# Side-chain swaps in a minibinder against a Desulfovibrio ASCH domain-containing protein

Target, an ASCH domain-containing protein from Desulfovibrio: MHEKPLFIPLRTRHFADFEAGTKTVEYRQHKRQWNLRNVRVGRRATLSLGYNGGKRLYGVVTSADVRHSSTLPEYDRAAVLECYGGDVELICIGIRLEGNGNGR

Starting minibinder: MTLDEIVEETVKLKKQYDDEDSEDAMKIVVDRLKELLKENGYSESIFDEAMDKVNYILGDPDI

Here is the predicted structure of the unmutated complex.
Amino acid sequence: MHEKPLFIPLRTRHFADFEAGTKTVEYRQHKRQWNLRNVRVGRRATLSLGYNGGKRLYGVVTSADVRHSSTLPEYDRAAVLECYGGDVELICIGIRLEGNGNGR
Amino acid sequence: MTLDEIVEETVKLKKQYDDEDSEDAMKIVVDRLKELLKENGYSESIFDEAMDKVNYILGDPDI
Repeated sequence: MHEKPLFIPLRTRHFADFEAGTKTVEYRQHKRQWNLRNVRVGRRATLSLGYNGGKRLYGVVTSADVRHSSTLPEYDRAAVLECYGGDVELICIGIRLEGNGNGR
Repeated sequence: MTLDEIVEETVKLKKQYDDEDSEDAMKIVVDRLKELLKENGYSESIFDEAMDKVNYILGDPDI
């Protein structure tokens, strides 16, 4: 693969949820870099705890879907409404982690 | 520069990399924000707040 990994900066809670395996899908507004040309199944992803060289998790994009946030489970939709003040179109990025931290 | 002005300047820079999805492009934006904060007497600890404001303006908060 010649393509650089997709860079996904995460806040502490969401990073921890990926690390624990309880979160496998990241949601971003469907605009700017968050589009289906960039987010493609099979592309490597780097999940970063913040922007400043924090912890990293490495994985692969396993799904990429555009959904209107009104179709999400209520818990997820509530977070969108809080962040944006209304429903928005999202790109839903499924990620499978590789190497689950350190060598198993 | 005030914090609001620093945030606005960073928003402008990030828009120039609007289609860029790699760590390299993000590092350019991150490094500039850090430089602006330092030059204007803000501590490193304010970076996360400033970056959150940038992302909020751009409609790209981490959900």

All structures and binding outcomes here came from computed predictions of the interface, and none was measured.

## The C-terminal tail and the second helix

The first mutant, D24N+D62S, was predicted to impair binding. In the starting design, which served as the baseline, binder D24 formed a salt bridge with target K4, while D62 in the tail lay against target L10 and hydrogen-bonded to R11 and H14. Both swaps removed a negative charge, but the mutant could not be placed reliably on the target, and neither could be blamed individually.

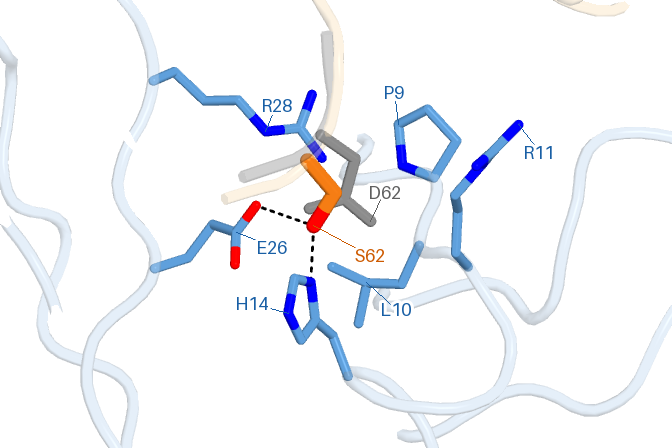
The D62S swap near target L10, R11, H14 and E26, with the old side chain in gray, the new one in orange and target residues in blue. These views use one predicted model apiece and draw its polar contacts as dashes; only those that persist from model to model count as bonds in the text.

M26I left predicted binding essentially unchanged. Methionine in the second helix rested against target F7 and Y51, and isoleucine did the same, suggesting that this aromatic patch accepted either hydrophobic shape. The baseline kept M26.

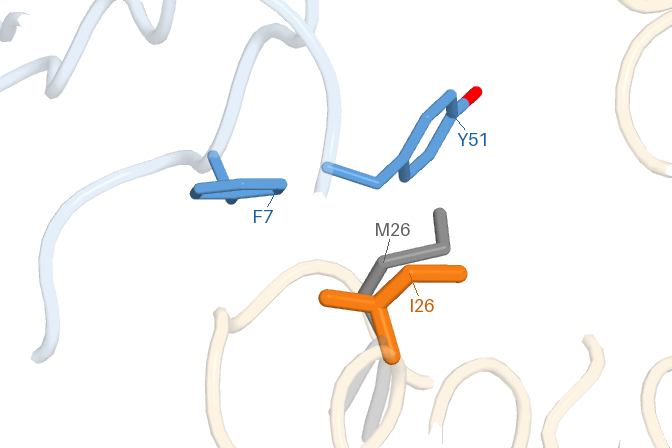
The M26I swap beside target F7 and Y51.

D60I likewise made no clear difference to predicted binding, and was not retained. The tail aspartate had hydrogen-bonded to target W34, whereas isoleucine lay against P9, L10, R11, G50 and Y51 in a shifted pose. Binder D19 took over the salt bridge to target R32 from D18, so the gains and losses may have cancelled.

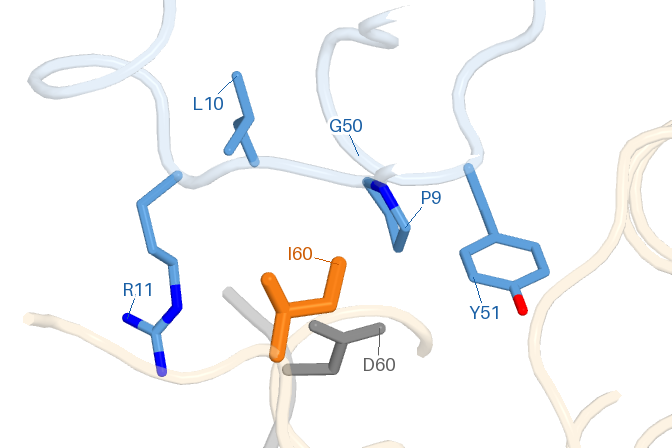
The D60I swap near target P9, L10, R11, G50 and Y51, with the old binder superimposed on the new pose.

P61Q was predicted to improve binding and became the baseline. Proline had packed against target C83 and Y84, while glutamine hydrogen-bonded to Y84 through its backbone. Binder D62 gained a salt bridge to target R11 and the I63 backbone reached target K23, although some packing on H14 and A79 disappeared. Removing the rigid proline ring plausibly let the tail settle more favorably.

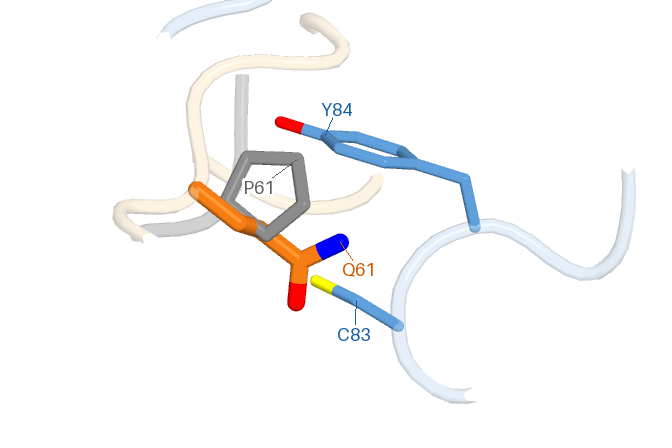
The P61Q swap beside target C83 and Y84.

## The start of the second helix and the preceding loop

With E23Q, predicted binding was impaired, and the baseline stood. Binder E23 lay against target F7 and formed a salt bridge with R56. Glutamine kept the packing but offered R56 only a hydrogen bond, and contacts with target R32, N38 and N52 were lost elsewhere. Since the two side chains are nearly the same shape, charge was the likely difference.

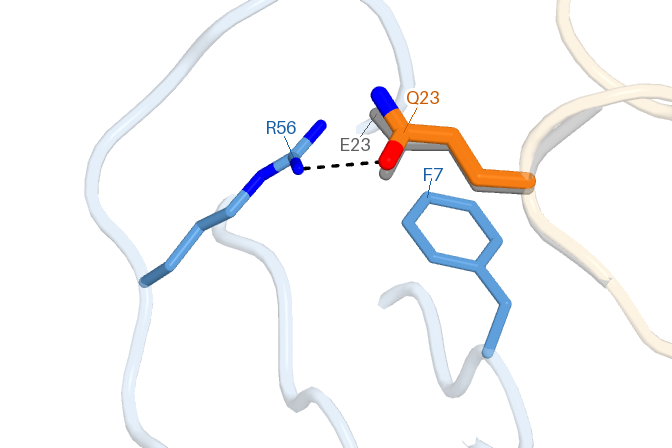
The E23Q swap beside target F7 and R56.

S22K+E23R was predicted to impair binding severely and was discarded. Binder S22 had rested against target K4, and E23 had paired with R56, so each swap put a positive charge where it would face another. Repulsion was a reasonable explanation, although the mutant gave no dependable pose in which to examine it.

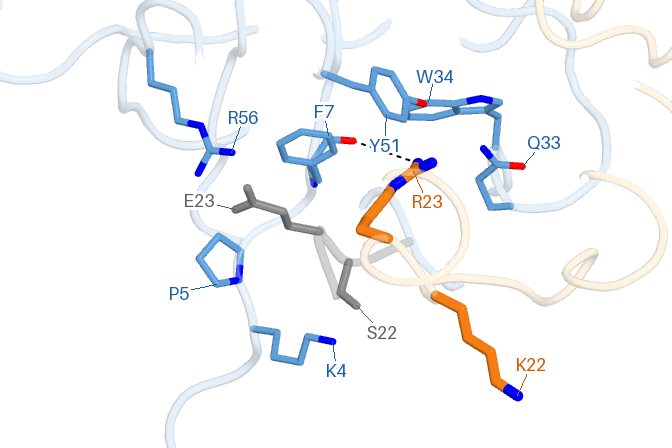
The S22K and E23R swaps, with target residues including K4, F7 and R56.

A large impairment was also predicted for E23H, which was dropped. Histidine packed against target F7 and R56 and hydrogen-bonded to the arginine, but the salt bridge was gone, as were outlying contacts with R32, N38 and N52. This again pointed to a need for negative charge, though the contacts did not explain why histidine fared worse than glutamine.

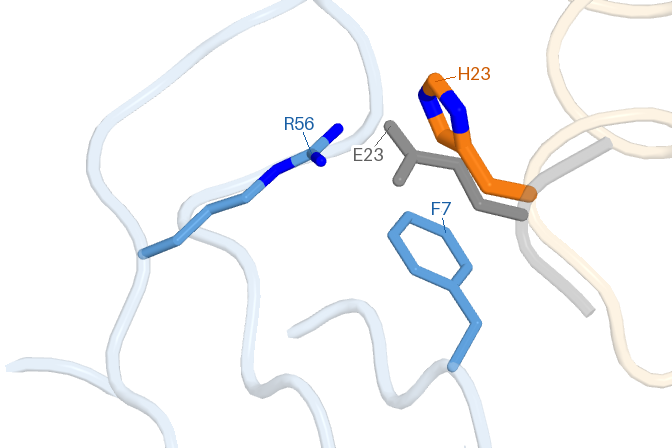
The E23H swap beside target F7 and R56.

E20S+E23L was predicted to impair binding, leaving the baseline in place. Binder position 20 only grazed target Q33 before and after. Leucine at 23 still covered target F7 but no longer engaged R56, and binder D19 lost hydrogen bonds to target N35 and N38. The earlier mutants made E23L the likelier cause, although it was not tested alone.

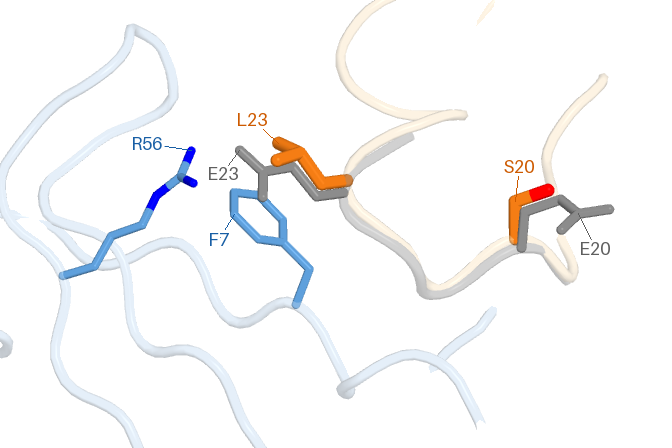
The E20S and E23L swaps, with target F7 and R56.

## The helices around target Y51 and R32

For K14L+V30S, the prediction was impaired binding, and neither swap was kept. Binder K14 in the first helix had hydrogen-bonded to target Q33, which a leucine side chain cannot do, and L14 merely brushed R32. In the second helix, V30 had packed against target Y51, which the smaller, polar serine scarcely reached. Either loss could have accounted for the result.

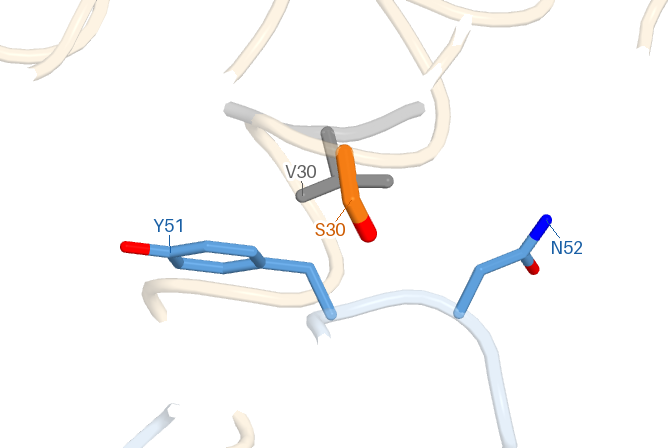
The V30S swap near target Y51 and N52.

M51W+D60Q was predicted to impair binding and was set aside. Tryptophan in the third helix kept methionine's packing on target Y51 and added a hydrogen bond, but binder F47 lost its contact with that tyrosine. In this baseline D60 formed a salt bridge with target R28 and hydrogen bonds with Q33 and W34. Glutamine retained only the Q33 bond and leaned on R32. Both crowding and lost charge may have contributed.

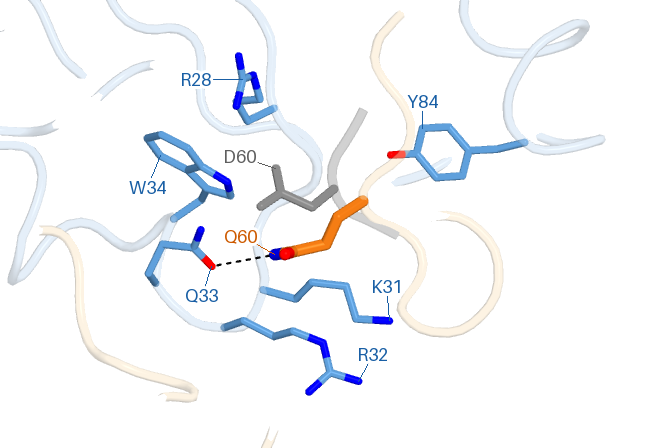
The D60Q swap among target R28, R32, Q33 and W34.

The L58Y mutant was predicted to impair binding and was rejected. At the end of the third helix, leucine and tyrosine both packed against target R32 and hydrogen-bonded to it through the backbone. The larger ring gained no new partner, and binder D19 lost its salt bridge to target R37, but the local contacts offered no clear explanation.

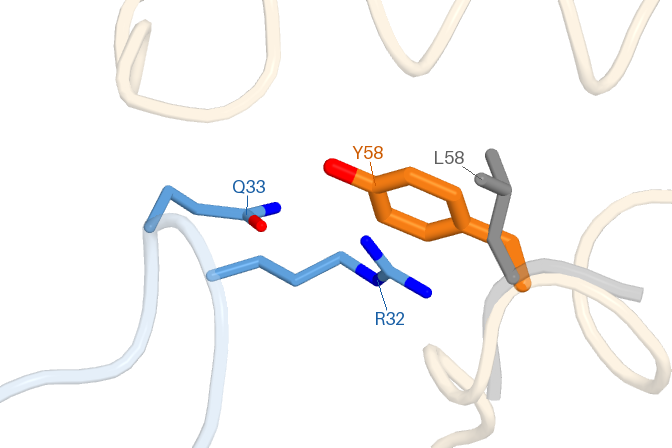
The L58Y swap beside target R32 and Q33.

## The tail between target H14 and Y84

D62S+I63V was predicted to improve binding, and both swaps entered the baseline. Binder D62 had bonded to target R11 and H14 but sat close to the like-charged E26. Serine gave up R11, kept H14 and hydrogen-bonded to E26. Valine retained isoleucine's packing on target Y27, V80 and Y84, added A79 and C83, and formed a backbone hydrogen bond with Y27 while losing one to H14.

Relief of repulsion and a closer terminal fit were both plausible causes. The presence of D62S here cast suspicion on D24N in the first mutant, although the backgrounds differed.

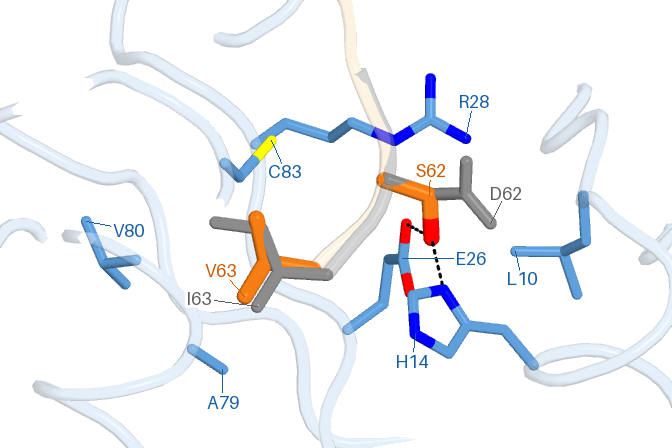
The D62S and I63V swaps near target H14, E26, A79, V80 and C83.

D60E+V63Q was predicted to impair binding greatly and was not carried forward. Glutamate preserved the charge of binder D60, yet lost the salt bridge to target R28 and the hydrogen bonds to Q33 and W34. Glutamine made only glancing contact with the largely hydrophobic pocket that V63 had filled, and the backbone bonds to target K23 and Y27 disappeared. The longer side chains apparently unseated the tail, though their effects could not be separated.

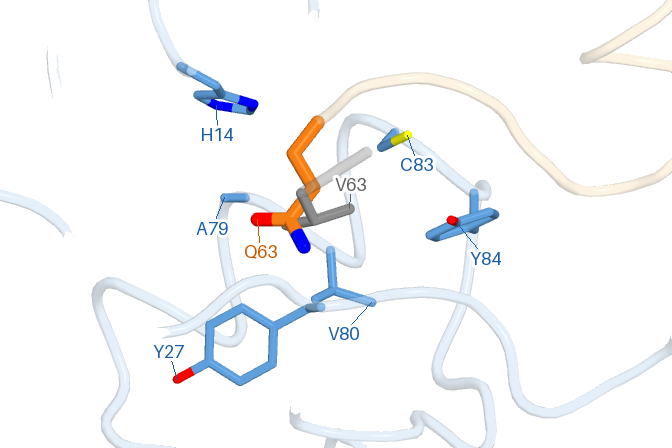
The V63Q swap near target H14, Y27, A79, V80, C83 and Y84.

## The loop between the first and second helices

Predicted binding was impaired by D18E, so the baseline kept aspartate. Glutamate preserved the packing on target R32 and the backbone hydrogen bond with Q33, but not the salt bridge to R32. The extra methylene group probably carried the charge out of position.

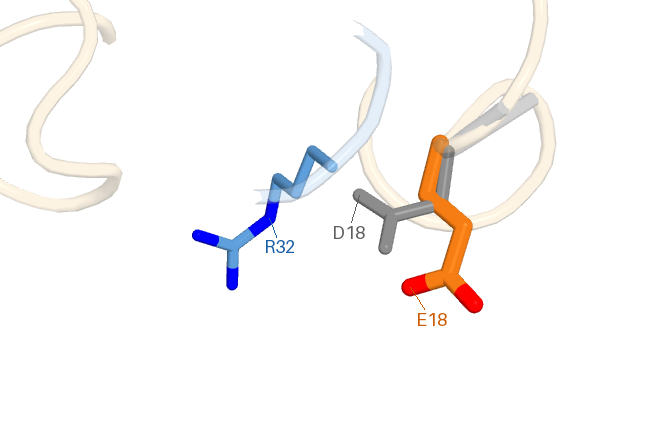
The D18E swap beside target R32.

S22T was predicted to improve binding and was adopted into the baseline. Serine and threonine both rested against target K4, so the contacts did not account for the gain. The added methyl group may have fitted the lysine's aliphatic stem more closely or steadied the loop.

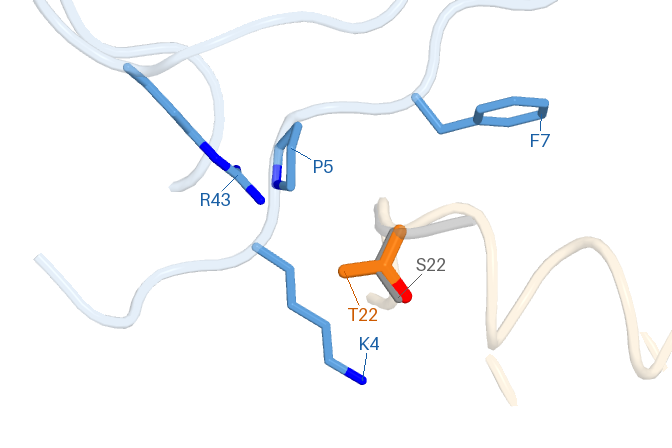
The S22T swap near target K4, P5, F7 and R43.

## The third helix and the tail

F47I was predicted to impair binding, and phenylalanine stayed. Its ring in the third helix had packed against target Y51, whereas isoleucine touched N52 instead. Binder D48 gained contacts with target G50 and Y51, but K14 lost its hydrogen bond to target Q33. The new contacts apparently did not compensate for these losses.

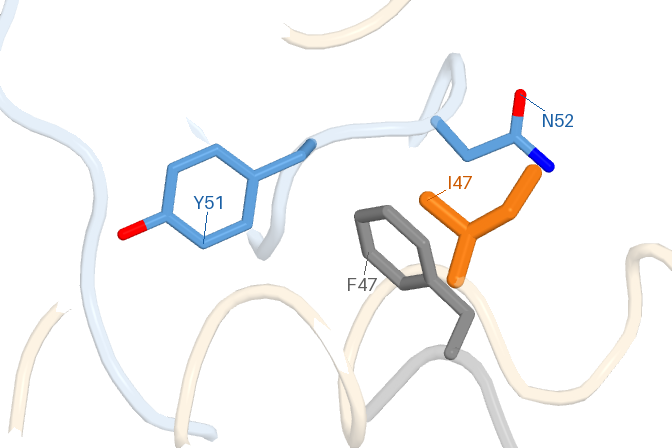
The F47I swap beside target Y51 and N52.

M51Y+G59W brought a large predicted impairment and was discarded. The binder's new tyrosine packed against target Y51 much as methionine had. Tryptophan at the start of the tail contacted target Q29 and Y84 but lost glycine's backbone hydrogen bond to Y84, and binder D60 no longer packed on target W34. The tail may have needed glycine's small size or flexibility, though G59W was not isolated.

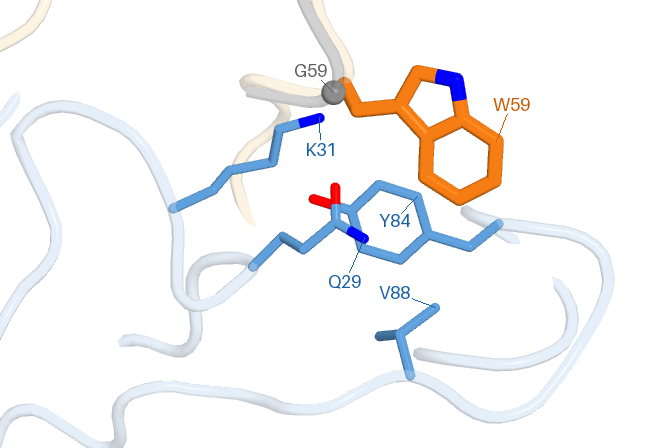
The G59W swap near target Q29, K31, Y84 and V88.

V63A was predicted to impair binding and was not kept. Alanine preserved the backbone hydrogen bonds to target K23 and Y27 but packed only against C83, leaving Y27, A79, V80 and Y84 uncovered. Binder G59 also lost its bond to target Y84. A single methyl group seemed too small for this pocket.

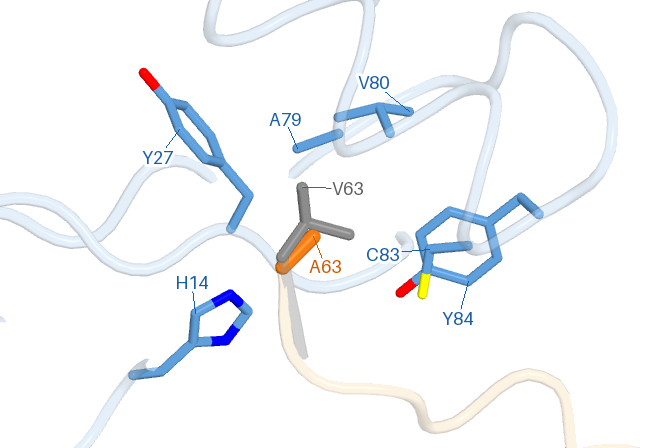
The V63A swap near target Y27, A79, V80, C83 and Y84.

## What the target wants from a binder

The best design was S22T+P61Q+D62S+I63V, which had a confidently modelled interface and was predicted to bind far better than the starting minibinder.

Final sequence: MTLDEIVEETVKLKKQYDDEDTEDAMKIVVDRLKELLKENGYSESIFDEAMDKVNYILGDQSV

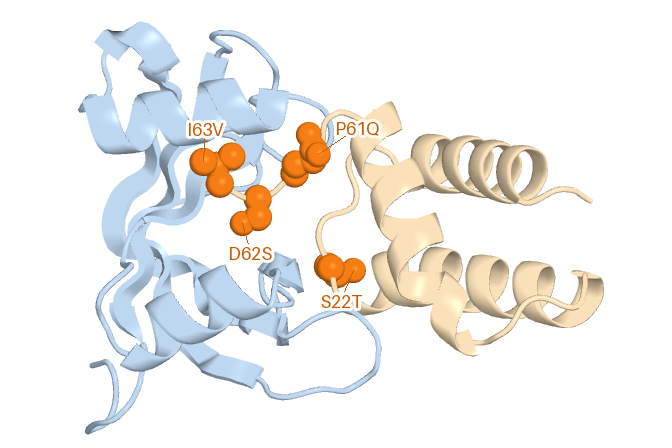
The whole final complex, with the target in pale blue, the binder in pale orange and side chains that differ from the start as orange spheres.

Along the target's basic surface, the predictions favored well-placed acidic side chains. The clearest cases were binder E23 against target R56 and the short D18 against R32, with threonine preferred to serine at binder position 22. Binder D19, D21 and D24 paired with target R37, R43 and K4, respectively, although none was changed alone.

Around target F7 and Y51, the models favored keeping the hydrophobic cluster of binder M26, V30, F47 and M51. Isoleucine was tolerated at 26 but not at 47, and leucine was preferred to tyrosine at 58, beside target R32.

In the binder's tail, the favored arrangement was glycine at 59, aspartate at 60 facing target R28 and W34, glutamine rather than proline at 61, and a small neutral hydrogen-bonding residue at 62 beside target E26. Isoleucine at 60 was tolerated, but with a shifted pose. Position 63 called for a medium-sized branched side chain such as valine in the pocket of target Y27, A79, V80, C83 and Y84.

The predictions argued against removing the negative charge at binder position 23, lengthening D18, replacing F47 with isoleucine or shrinking V63 to alanine. On the weaker evidence of paired swaps, they also disfavored positive charges facing target K4 and R56, large aromatic residues at binder positions 51 and 59, and longer polar side chains at 60 and 63.